Nanobody mutations against Dialister micraerophilus Prp

The target is ribosomal processing cysteine protease Prp from Dialister micraerophilus.

Target sequence: MIIVKLSYGKESLFCDKFSVSGHADAYSDSLGYDIVCASVSAIVLTTALGLRDVLKINGQFDSDIGILKVDLNKKSTKESEIIIQTMLEGLREISRQYPGRIKLIESRG

Starting nanobody, numbered sequentially along its chain: DVQLVESGGGVVQPGGSLRLSCVASGYTFRGLYMGWYRQAPGKEREKVAHISSSGRTNYADSAKGRFTISRDESKNTVYLQMNSLRPEDTAAYYCRAGGFLGTLDYWGQGTLVTVSS

In silico complex, binder last:
């Protein structure tokens, strides 16, 4: 299962941090790869690039084996929230087509 | 296409040192992790060390305290400094780069390290 964690500051309307980790366990012998992992990776990496390279938010962006972490260092904006919510719409669509593969978790404070 | 090319392997005596380099070309996505794996004759390929896209490092127990992984983003290069080498470190060493969910996975052709008295 892929776990997506989003963190908000105690009183903020905007996401400050998110992470994506785990595995979809949706490997297809006919395709030769895990289509859910590939789709999630494309959406999440595009989101991270948008935050870092398009909006140029001076945050922490770290990709490692099994996990991607984004920390906006409390520099989130309306624009960063739009990008993150767009990511979530894409992930929800994948989750609808592949039930039980993605879990979204939000927290405050 | 991403290509990973290792260099710096060779023959050294026990207790010696080597520095491996891996240069990536054709790199289209920033933010990949990179790492070093090795395969001794008759054994499975195993992780030696990896470094996250932001520079956080992780080591196999066999490498801790002796090996250091580092990266230079400006040169698209990852390094493995190997100190206090032992005969059991003899292996083909492979560079790896990849995305966080096992996608965009790339491997080099390997460089040979032989530690013998």
């Amino acid at each position: 299962m892929i776990i997506v964690k989003l963190s908000y500051g105690k009183e903020s309307l905007f996401c400050d941090k998110f992470s994506v980790s785990g595995h979809a366990d949706a490997y297809s012998d006919s395709l030769g790869y895990d289509i859910v992992c590939a789709s999630v990776s494309a959406i999440v990496l595009t989101t991270a690039l948008g935050l870092r390279d398009v909006l140029k938010i001076n945050g922490q962006f770290d990709s490692d084996i099994g996990i991607l972490k984004v920390d906006l260092n409390k520099k989130s904006t309306k624009e960063s929230e739009i990008i993150i919510q767009t990511m979530l719409e894409g992930l929800r669509e994948i989750s609808r087509q592949y039930p039980g593969r993605i879990k979204l978790i939000e927290s405050r404070g | 296409d991403v290509q990973l090319v290792e260099s710096g392997g060779g023959v050294v005596q026990p207790g010696g040192s080597l520095r491996l380099s891996c240069v990536a070309s054709g790199y289209t996505f920033r933010g990949l992790y990179m790492g070093w794996y090795r395969q001794a004759p008759g054994k499975e390929r195993e992780k030696v060390a990896h470094i996250s896209s932001s520079g956080r490092t992780n080591y196999a127990d066999s490498a801790k305290g002796r090996f250091t992984i580092s990266r230079d983003e400006s040169k698209n290069t990852v390094y493995l400094q190997m100190n206090s080498l032992r005969p059991e470190d003899t292996a083909a060493y492979y560079c790896r780069a990849g995305g966080f969910l096992g996608t965009l996975d790339y491997w080099g052709q390997g460089t040979l390290v032989t530690v013998s008295s």

All structures and binding outcomes here are computed predictions, not measurements.

1. R56→N/T103→L. In the starting nanobody, our first reference, CDR2 residue R56 forms salt bridges with target D62 and D64. T103 in CDR3 touches target C37 and A38 and hydrogen-bonds to S41. The mutant is a poorer predicted binder. Its placement is uncertain, but neutral asparagine cannot form the salt bridges, and leucine lacks threonine's hydroxyl.

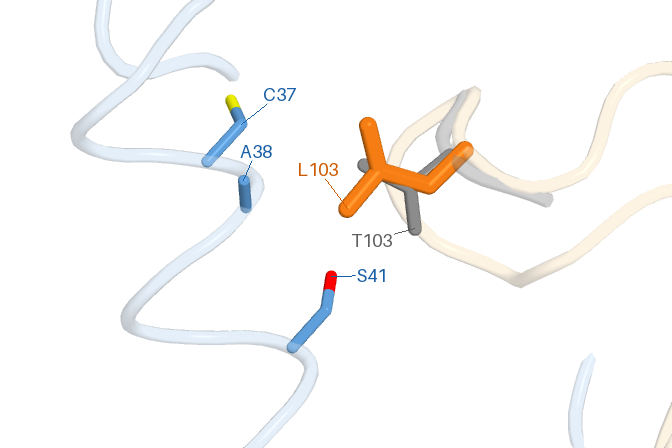
T103→L near target C37, A38 and S41, with the old side chain gray, the new one orange and target residues blue. Each close-up shows one of several predicted models, with close polar atoms joined by dashes; the text goes by what most predictions agree on, which may be fewer bonds.

2. Y33→K/R56→D. Y33 in CDR1 rests against target D64 and I65, while R56 pairs with target D62 and D64. This is a much poorer predicted binder, with no reliable bound structure. Aspartate at 56 probably repels the acidic pair, and lysine may not replace the ring's packing.

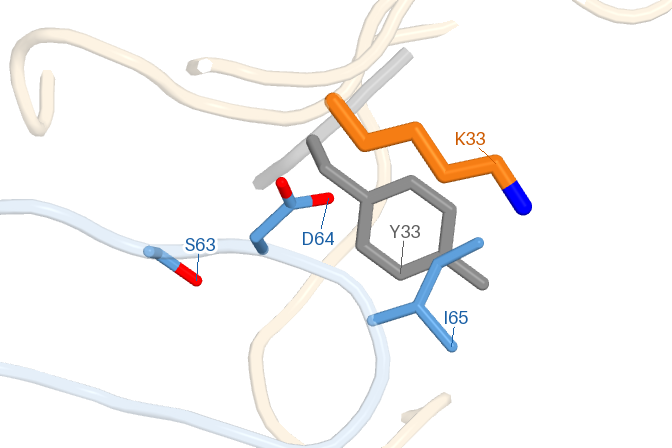
Y33→K beside target S63, D64 and I65.

3. S53→Y/R56→Y. CDR2 residue S53 hydrogen-bonds to the backbone of target S63, between the aspartates that R56 engages. The result is a far poorer predicted binder. No dependable pose emerges, but tyrosine may crowd the close backbone pairing at 53, and it removes the charge at 56.

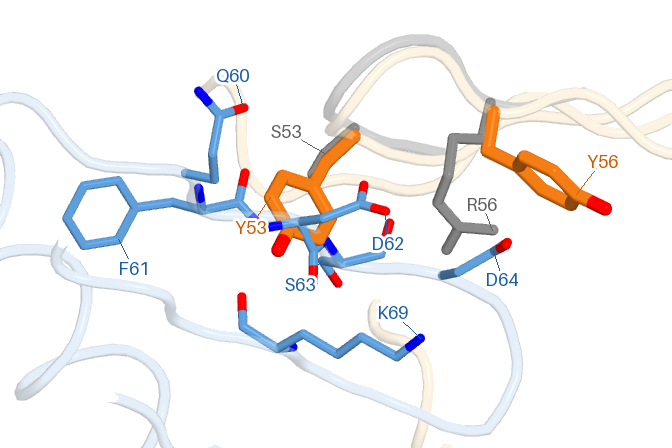
S53→Y/R56→Y laid onto the reference pose, near target D62, S63 and D64.

4. S54→D/L101→Q. S54 in CDR2 hydrogen-bonds to target D62, and L101 in CDR3 lies against target C37 and V40. These mutations make a much poorer predicted binder. Its contacts are unclear; plausible costs are an acid facing an acid and a polar amide on a nonpolar patch.

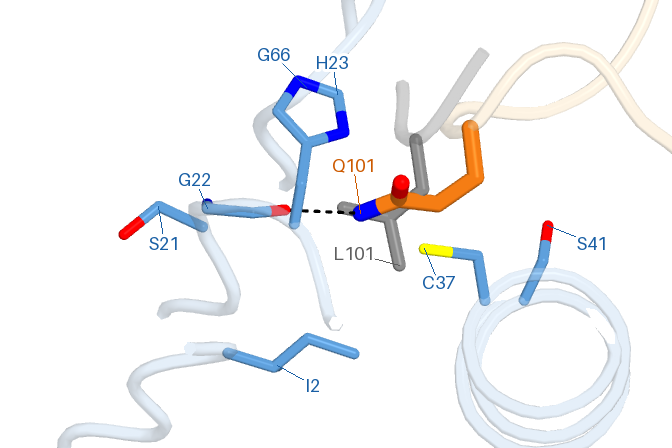
L101→Q near target H23, C37 and S41.

5. Y33→R/S53→L. Y33 covers target D64 and I65, and S53 pairs with target S63. The mutant is a far poorer predicted binder and cannot be placed confidently. Like lysine, arginine at 33 might seem suited to target D64, but lost ring packing or extra bulk at 53 could outweigh any attraction.

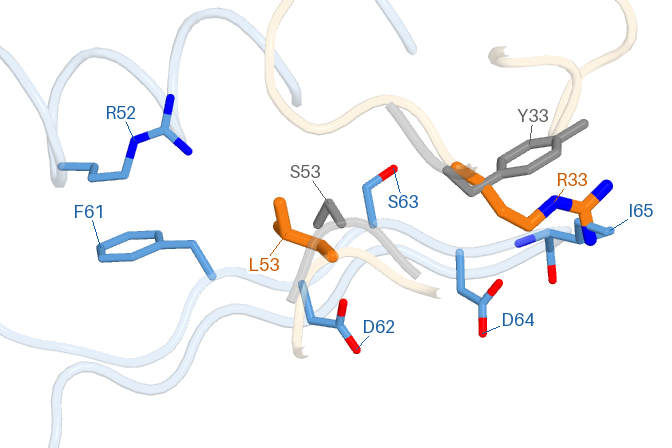
Y33→R/S53→L laid onto the reference pose, near target S63, D64 and I65.

6. S54→K/L101→E. The serine bonds to target D62, and the leucine contacts target C37 and V40. We get a much poorer predicted binder with no settled pose. Whatever lysine gains near the aspartate, burying glutamate against hydrophobic residues is probably expensive.

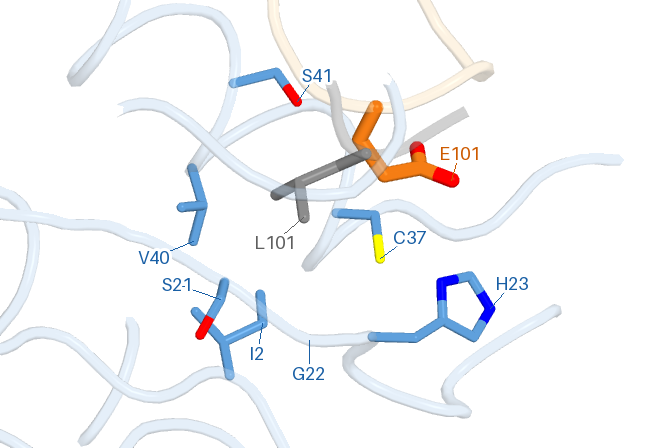
L101→E near target C37, V40 and S41.

7. Y33→I/G99→D. Y33 touches target D64 and I65, whereas G99 in CDR3 has no consistent partner. This mutant is a far better predicted binder and becomes the reference. I33 keeps both contacts and adds target S63. Target S41 now hydrogen-bonds to binder D99 instead of T103, and also touches binder L101. A compact hydrophobe may fit better at 33, and aspartate may anchor CDR3, but their contributions cannot be separated.

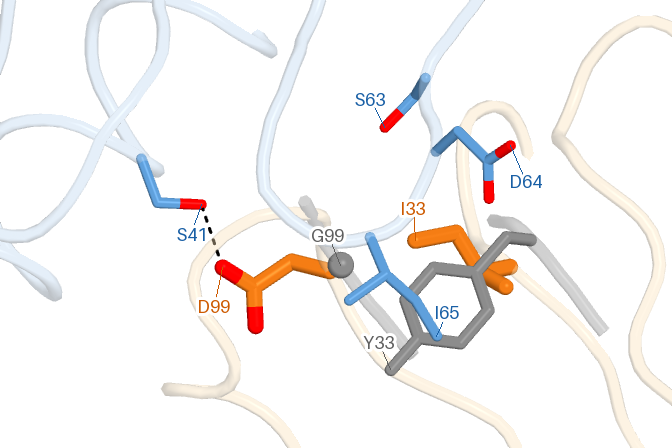
Y33→I/G99→D with target S41, S63, D64 and I65.

8. F100→L/L101→V. In CDR3, F100 nestles among target V20, S41, V44, I67 and L68 and shares a backbone hydrogen bond with G66. L101 meets target C37, V40 and S41. Shrinking both gives a much poorer predicted binder. The geometry is uncertain, but since both remain hydrophobic, size and shape likely matter here.

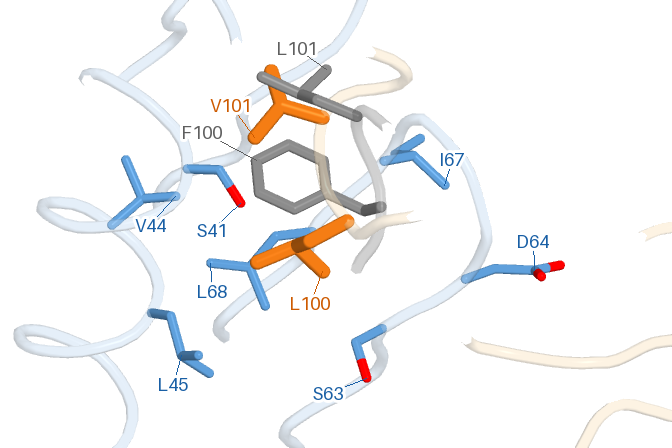
F100→L/L101→V near target S41, V44, I67 and L68.

9. S52→Y/R56→N. S52 in CDR2 hydrogen-bonds to target D62 and touches D64, the same pair that binder R56 bridges. The mutant is a far poorer predicted binder, lacking a trustworthy pose. Tyrosine may be too large for the serine's space, while asparagine again gives up the charge pairing.

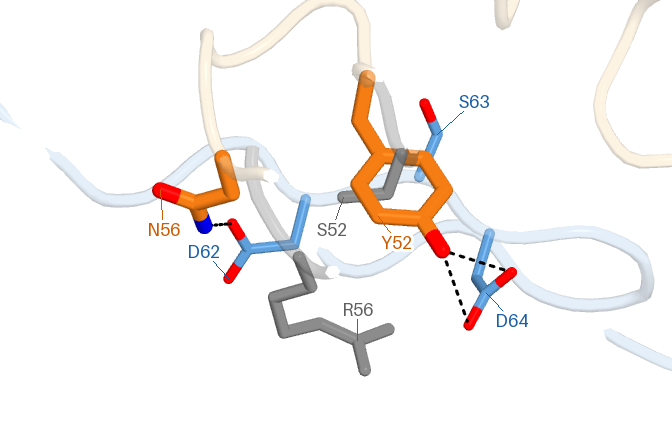
S52→Y/R56→N facing target D62, S63 and D64.

10. R30→G/S52→G. R30 in CDR1 forms a salt bridge with target D53, close to the target's like-charged R52. Binder S52 contacts target D62 and D64. Removing both side chains leaves a much poorer predicted binder. G30 only grazes target R52, and G52 target S63. Binder S53 trades packing for a hydrogen bond with that serine, while target D62 loses its bonds to binder R56 and the S54 backbone. The S52 hydroxyl may help organize this network.

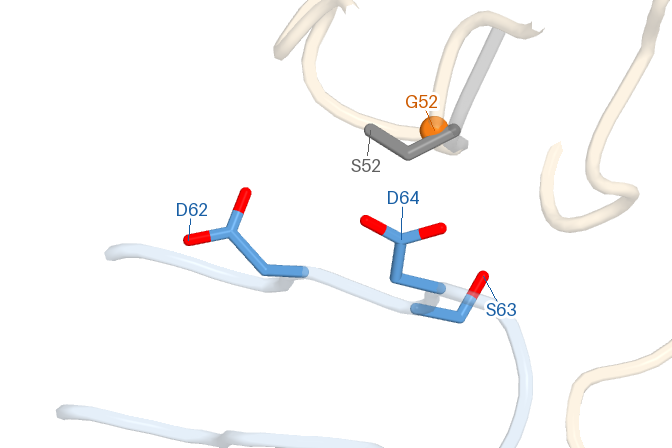
S52→G beside target D62, S63 and D64.

11. S53→T/F100→Y. S53 pairs with target S63, and F100 occupies the hydrophobic pocket around target V20, V44 and L68. Together these yield a far poorer predicted binder. The nanobody shifts, and T53 has no lasting contact. Y100 gains hydrogen bonds to the backbones of target S41 and I67 but loses V20. Binder K47 pairs with target D64, while the links from binder R30 to target D53 and binder S52 to target D62 break. One or both sites may lack room for even a small addition.

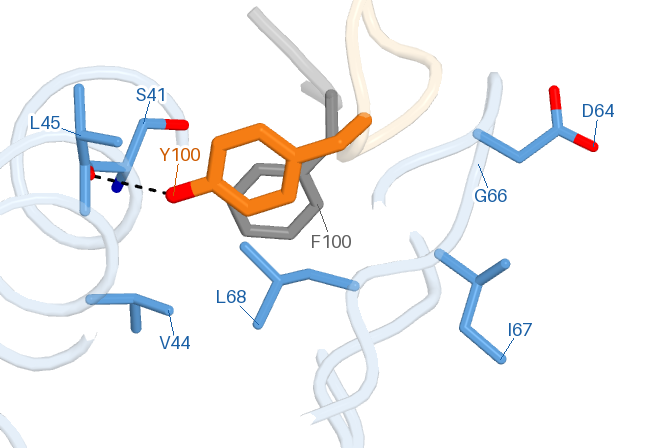
F100→Y among target S41, V44, I67 and L68.

12. S54→A/L101→V. S54 bonds to target D62, and L101 covers target C37, V40 and S41. This is a much poorer predicted binder whose placement is unresolved. As in mutant 8, valine may be too short, though the lost hydroxyl could also contribute.

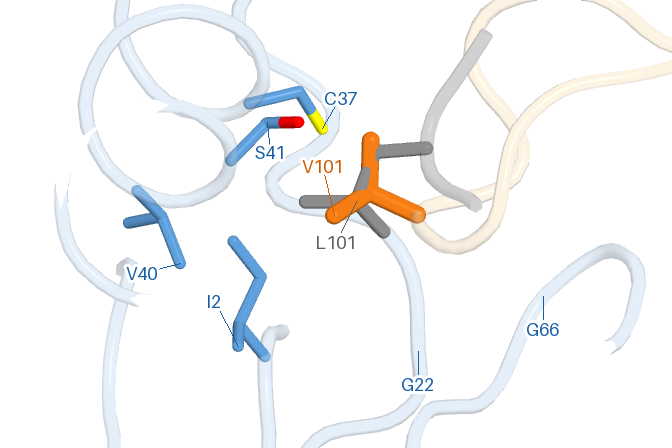
L101→V near target C37, V40 and S41.

13. R30→G/T103→K. R30 pairs with target D53, and T103 sits against target C37 and A38. A far poorer predicted binder results. G30 has no stable contact, and K103 merely brushes target H23. The pose moves: binder H50 switches its hydrogen bond from target D64 to D62, binder S52 loses its own, and binder K47 reaches target D64. The missing arginine or an ill-fitting lysine could be responsible.

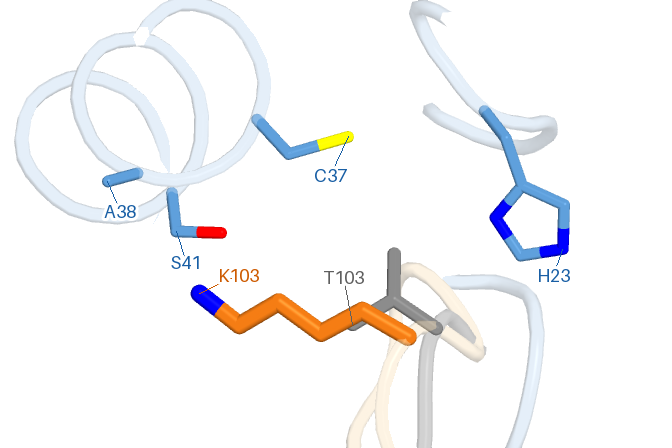
T103→K near target H23, C37 and A38, with the reference laid onto the new pose.

14. I33→L/F100→L. I33 contacts target S63, D64 and I65, while F100 fills the pocket beside target V44. The double leucine mutant is a much poorer predicted binder, without a convincing pose. It shares F100→L with mutant 8, which suggests that leucine underfills the pocket, though altered branching at 33 may matter too.

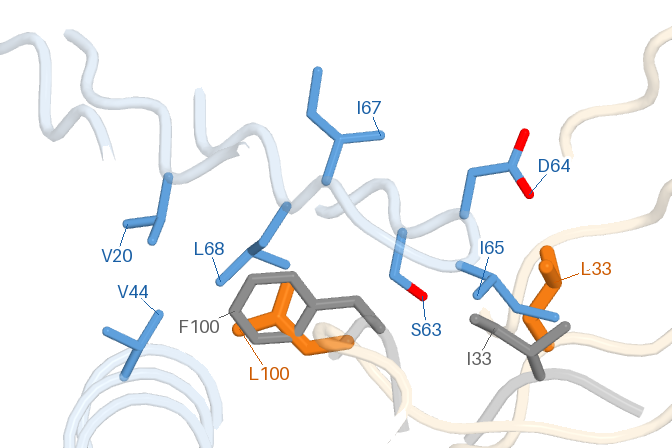
I33→L/F100→L with target V20, V44, I65 and L68.

15. I33→Y/L104→G. I33 lies along target S63, D64 and I65; L104 in CDR3 has no regular target contact. The mutant is a far poorer predicted binder. Y33 misses target S63, and G104 gains no partner. Since D99 is retained, this hints that isoleucine mattered in mutant 7, but glycine could also loosen CDR3.

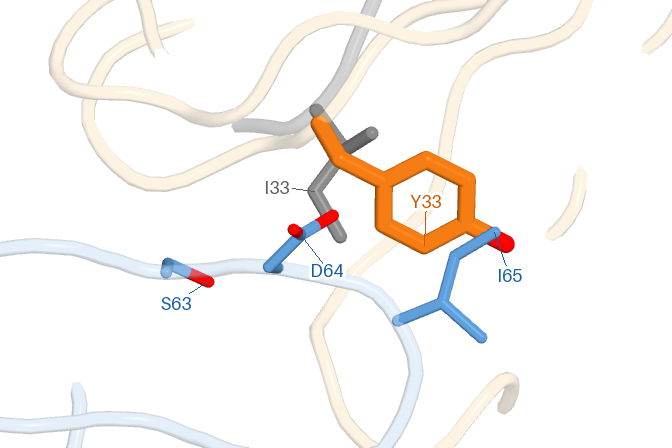
I33→Y beside target S63, D64 and I65.

16. S52→F/L101→T. S52 hydrogen-bonds to target D62, and L101 touches target C37, V40 and S41. This combination is a much poorer predicted binder, and its contacts cannot be assigned reliably. Phenylalanine probably crowds the acidic pair, while threonine offers less nonpolar surface than leucine.

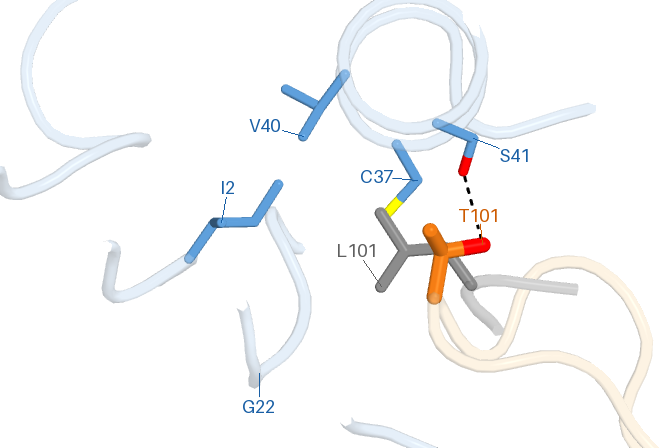
L101→T near target C37, V40 and S41.

17. G31→L/S54→G. G31 in CDR1 makes only a backbone hydrogen bond to target S63. S54 engages target D62 through both backbone and side chain. The mutant is a better predicted binder and takes over as the reference. L31 keeps its backbone bond and reaches target L45, A48, L49 and F61, and binder R30 now touches target L49 too. G54 retains the backbone bond to target D62. The added hydrophobic packing is the likeliest explanation, although neither mutation is tested alone.

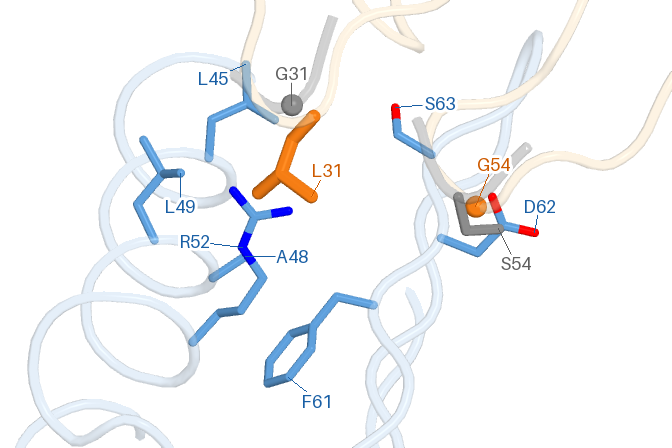
G31→L/S54→G with target L45, A48, L49, F61 and D62.

18. R30→V/I33→N. R30 touches target L49 and pairs with D53, while I33 spans target S63 to I65. The outcome is a poorer predicted binder. V30 contacts only target R52, N33 only target D64, and binder L31 loses target F61. Reduced nonpolar packing and the missing salt bridge may both contribute.

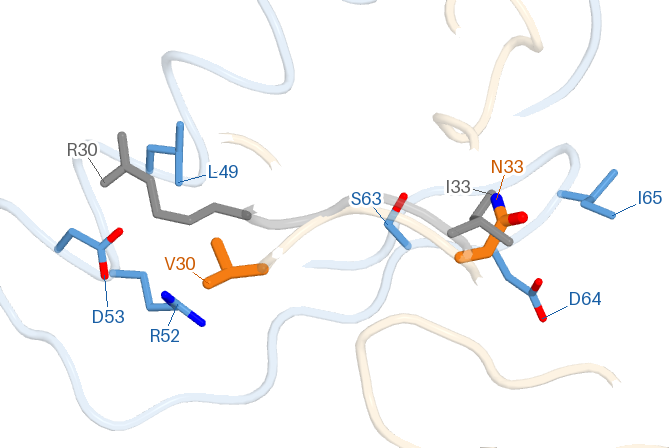
R30→V/I33→N near target R52, D53, D64 and I65.

19. R30→M/L31→I. R30 meets target L49 and D53, and L31 contacts target L45, A48, L49, F61 and S63. This mutant is a poorer predicted binder than the reference. M30 rests on target L49 and R52 without a salt bridge, and I31 keeps only target L45 and L49. Branching nearer the backbone may suit this patch less well, and the lost charge pair may add to the cost.

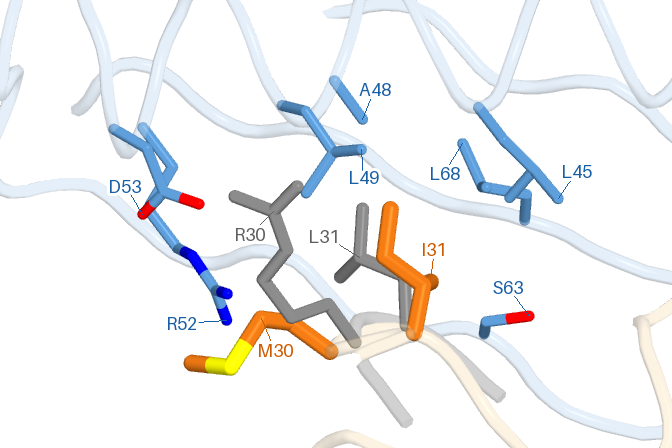
R30→M/L31→I near target L45, L49, R52 and D53.

The best design overall is mutant 17, carrying G31→L/Y33→I/S54→G/G99→D. It is a far better predicted binder than the starting nanobody, with a confidently modelled interface.

Final sequence: DVQLVESGGGVVQPGGSLRLSCVASGYTFRLLIMGWYRQAPGKEREKVAHISSGGRTNYADSAKGRFTISRDESKNTVYLQMNSLRPEDTAAYYCRAGDFLGTLDYWGQGTLVTVSS

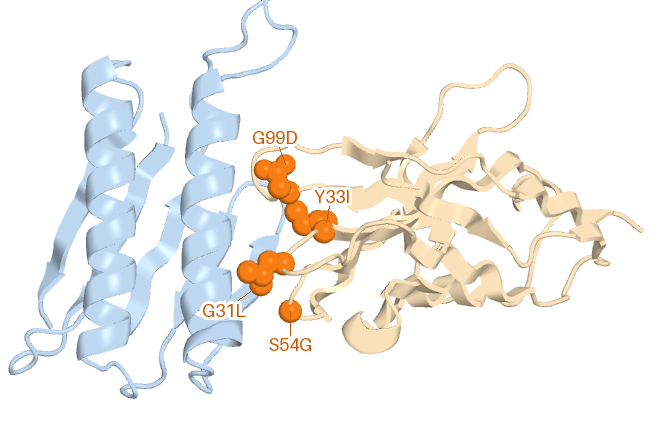
The final complex, with the target pale blue, the binder pale orange and side chains that differ from the start as orange spheres.

The predictions favor closely fitted hydrophobic side chains at four binder positions: leucine at 31 against target L45, A48, L49 and F61; isoleucine at 33 along target S63 to I65; phenylalanine at 100 in the pocket around target V20, V44 and L68; and leucine at 101 over target C37 and V40. Nearby, they favor aspartate at 99 to bond with target S41, and threonine at 103 against target C37 and A38.

Around target D62, S63 and D64, they favor a polar network of binder H50, small serines at 52 and 53, and a positive R56. At binder position 54, a backbone hydrogen bond appears sufficient. Binder R30 and framework E73 add salt bridges to target D53 and R52, respectively.

Because every mutant carries two mutations, individual preferences remain inferences. Still, the predictions argue against removing the charge at binder positions 30 or 56, enlarging 52 or 53, putting charged or amide side chains at 33 or 101, and assuming that a similar hydrophobe will do at 31, 33, 100 or 101.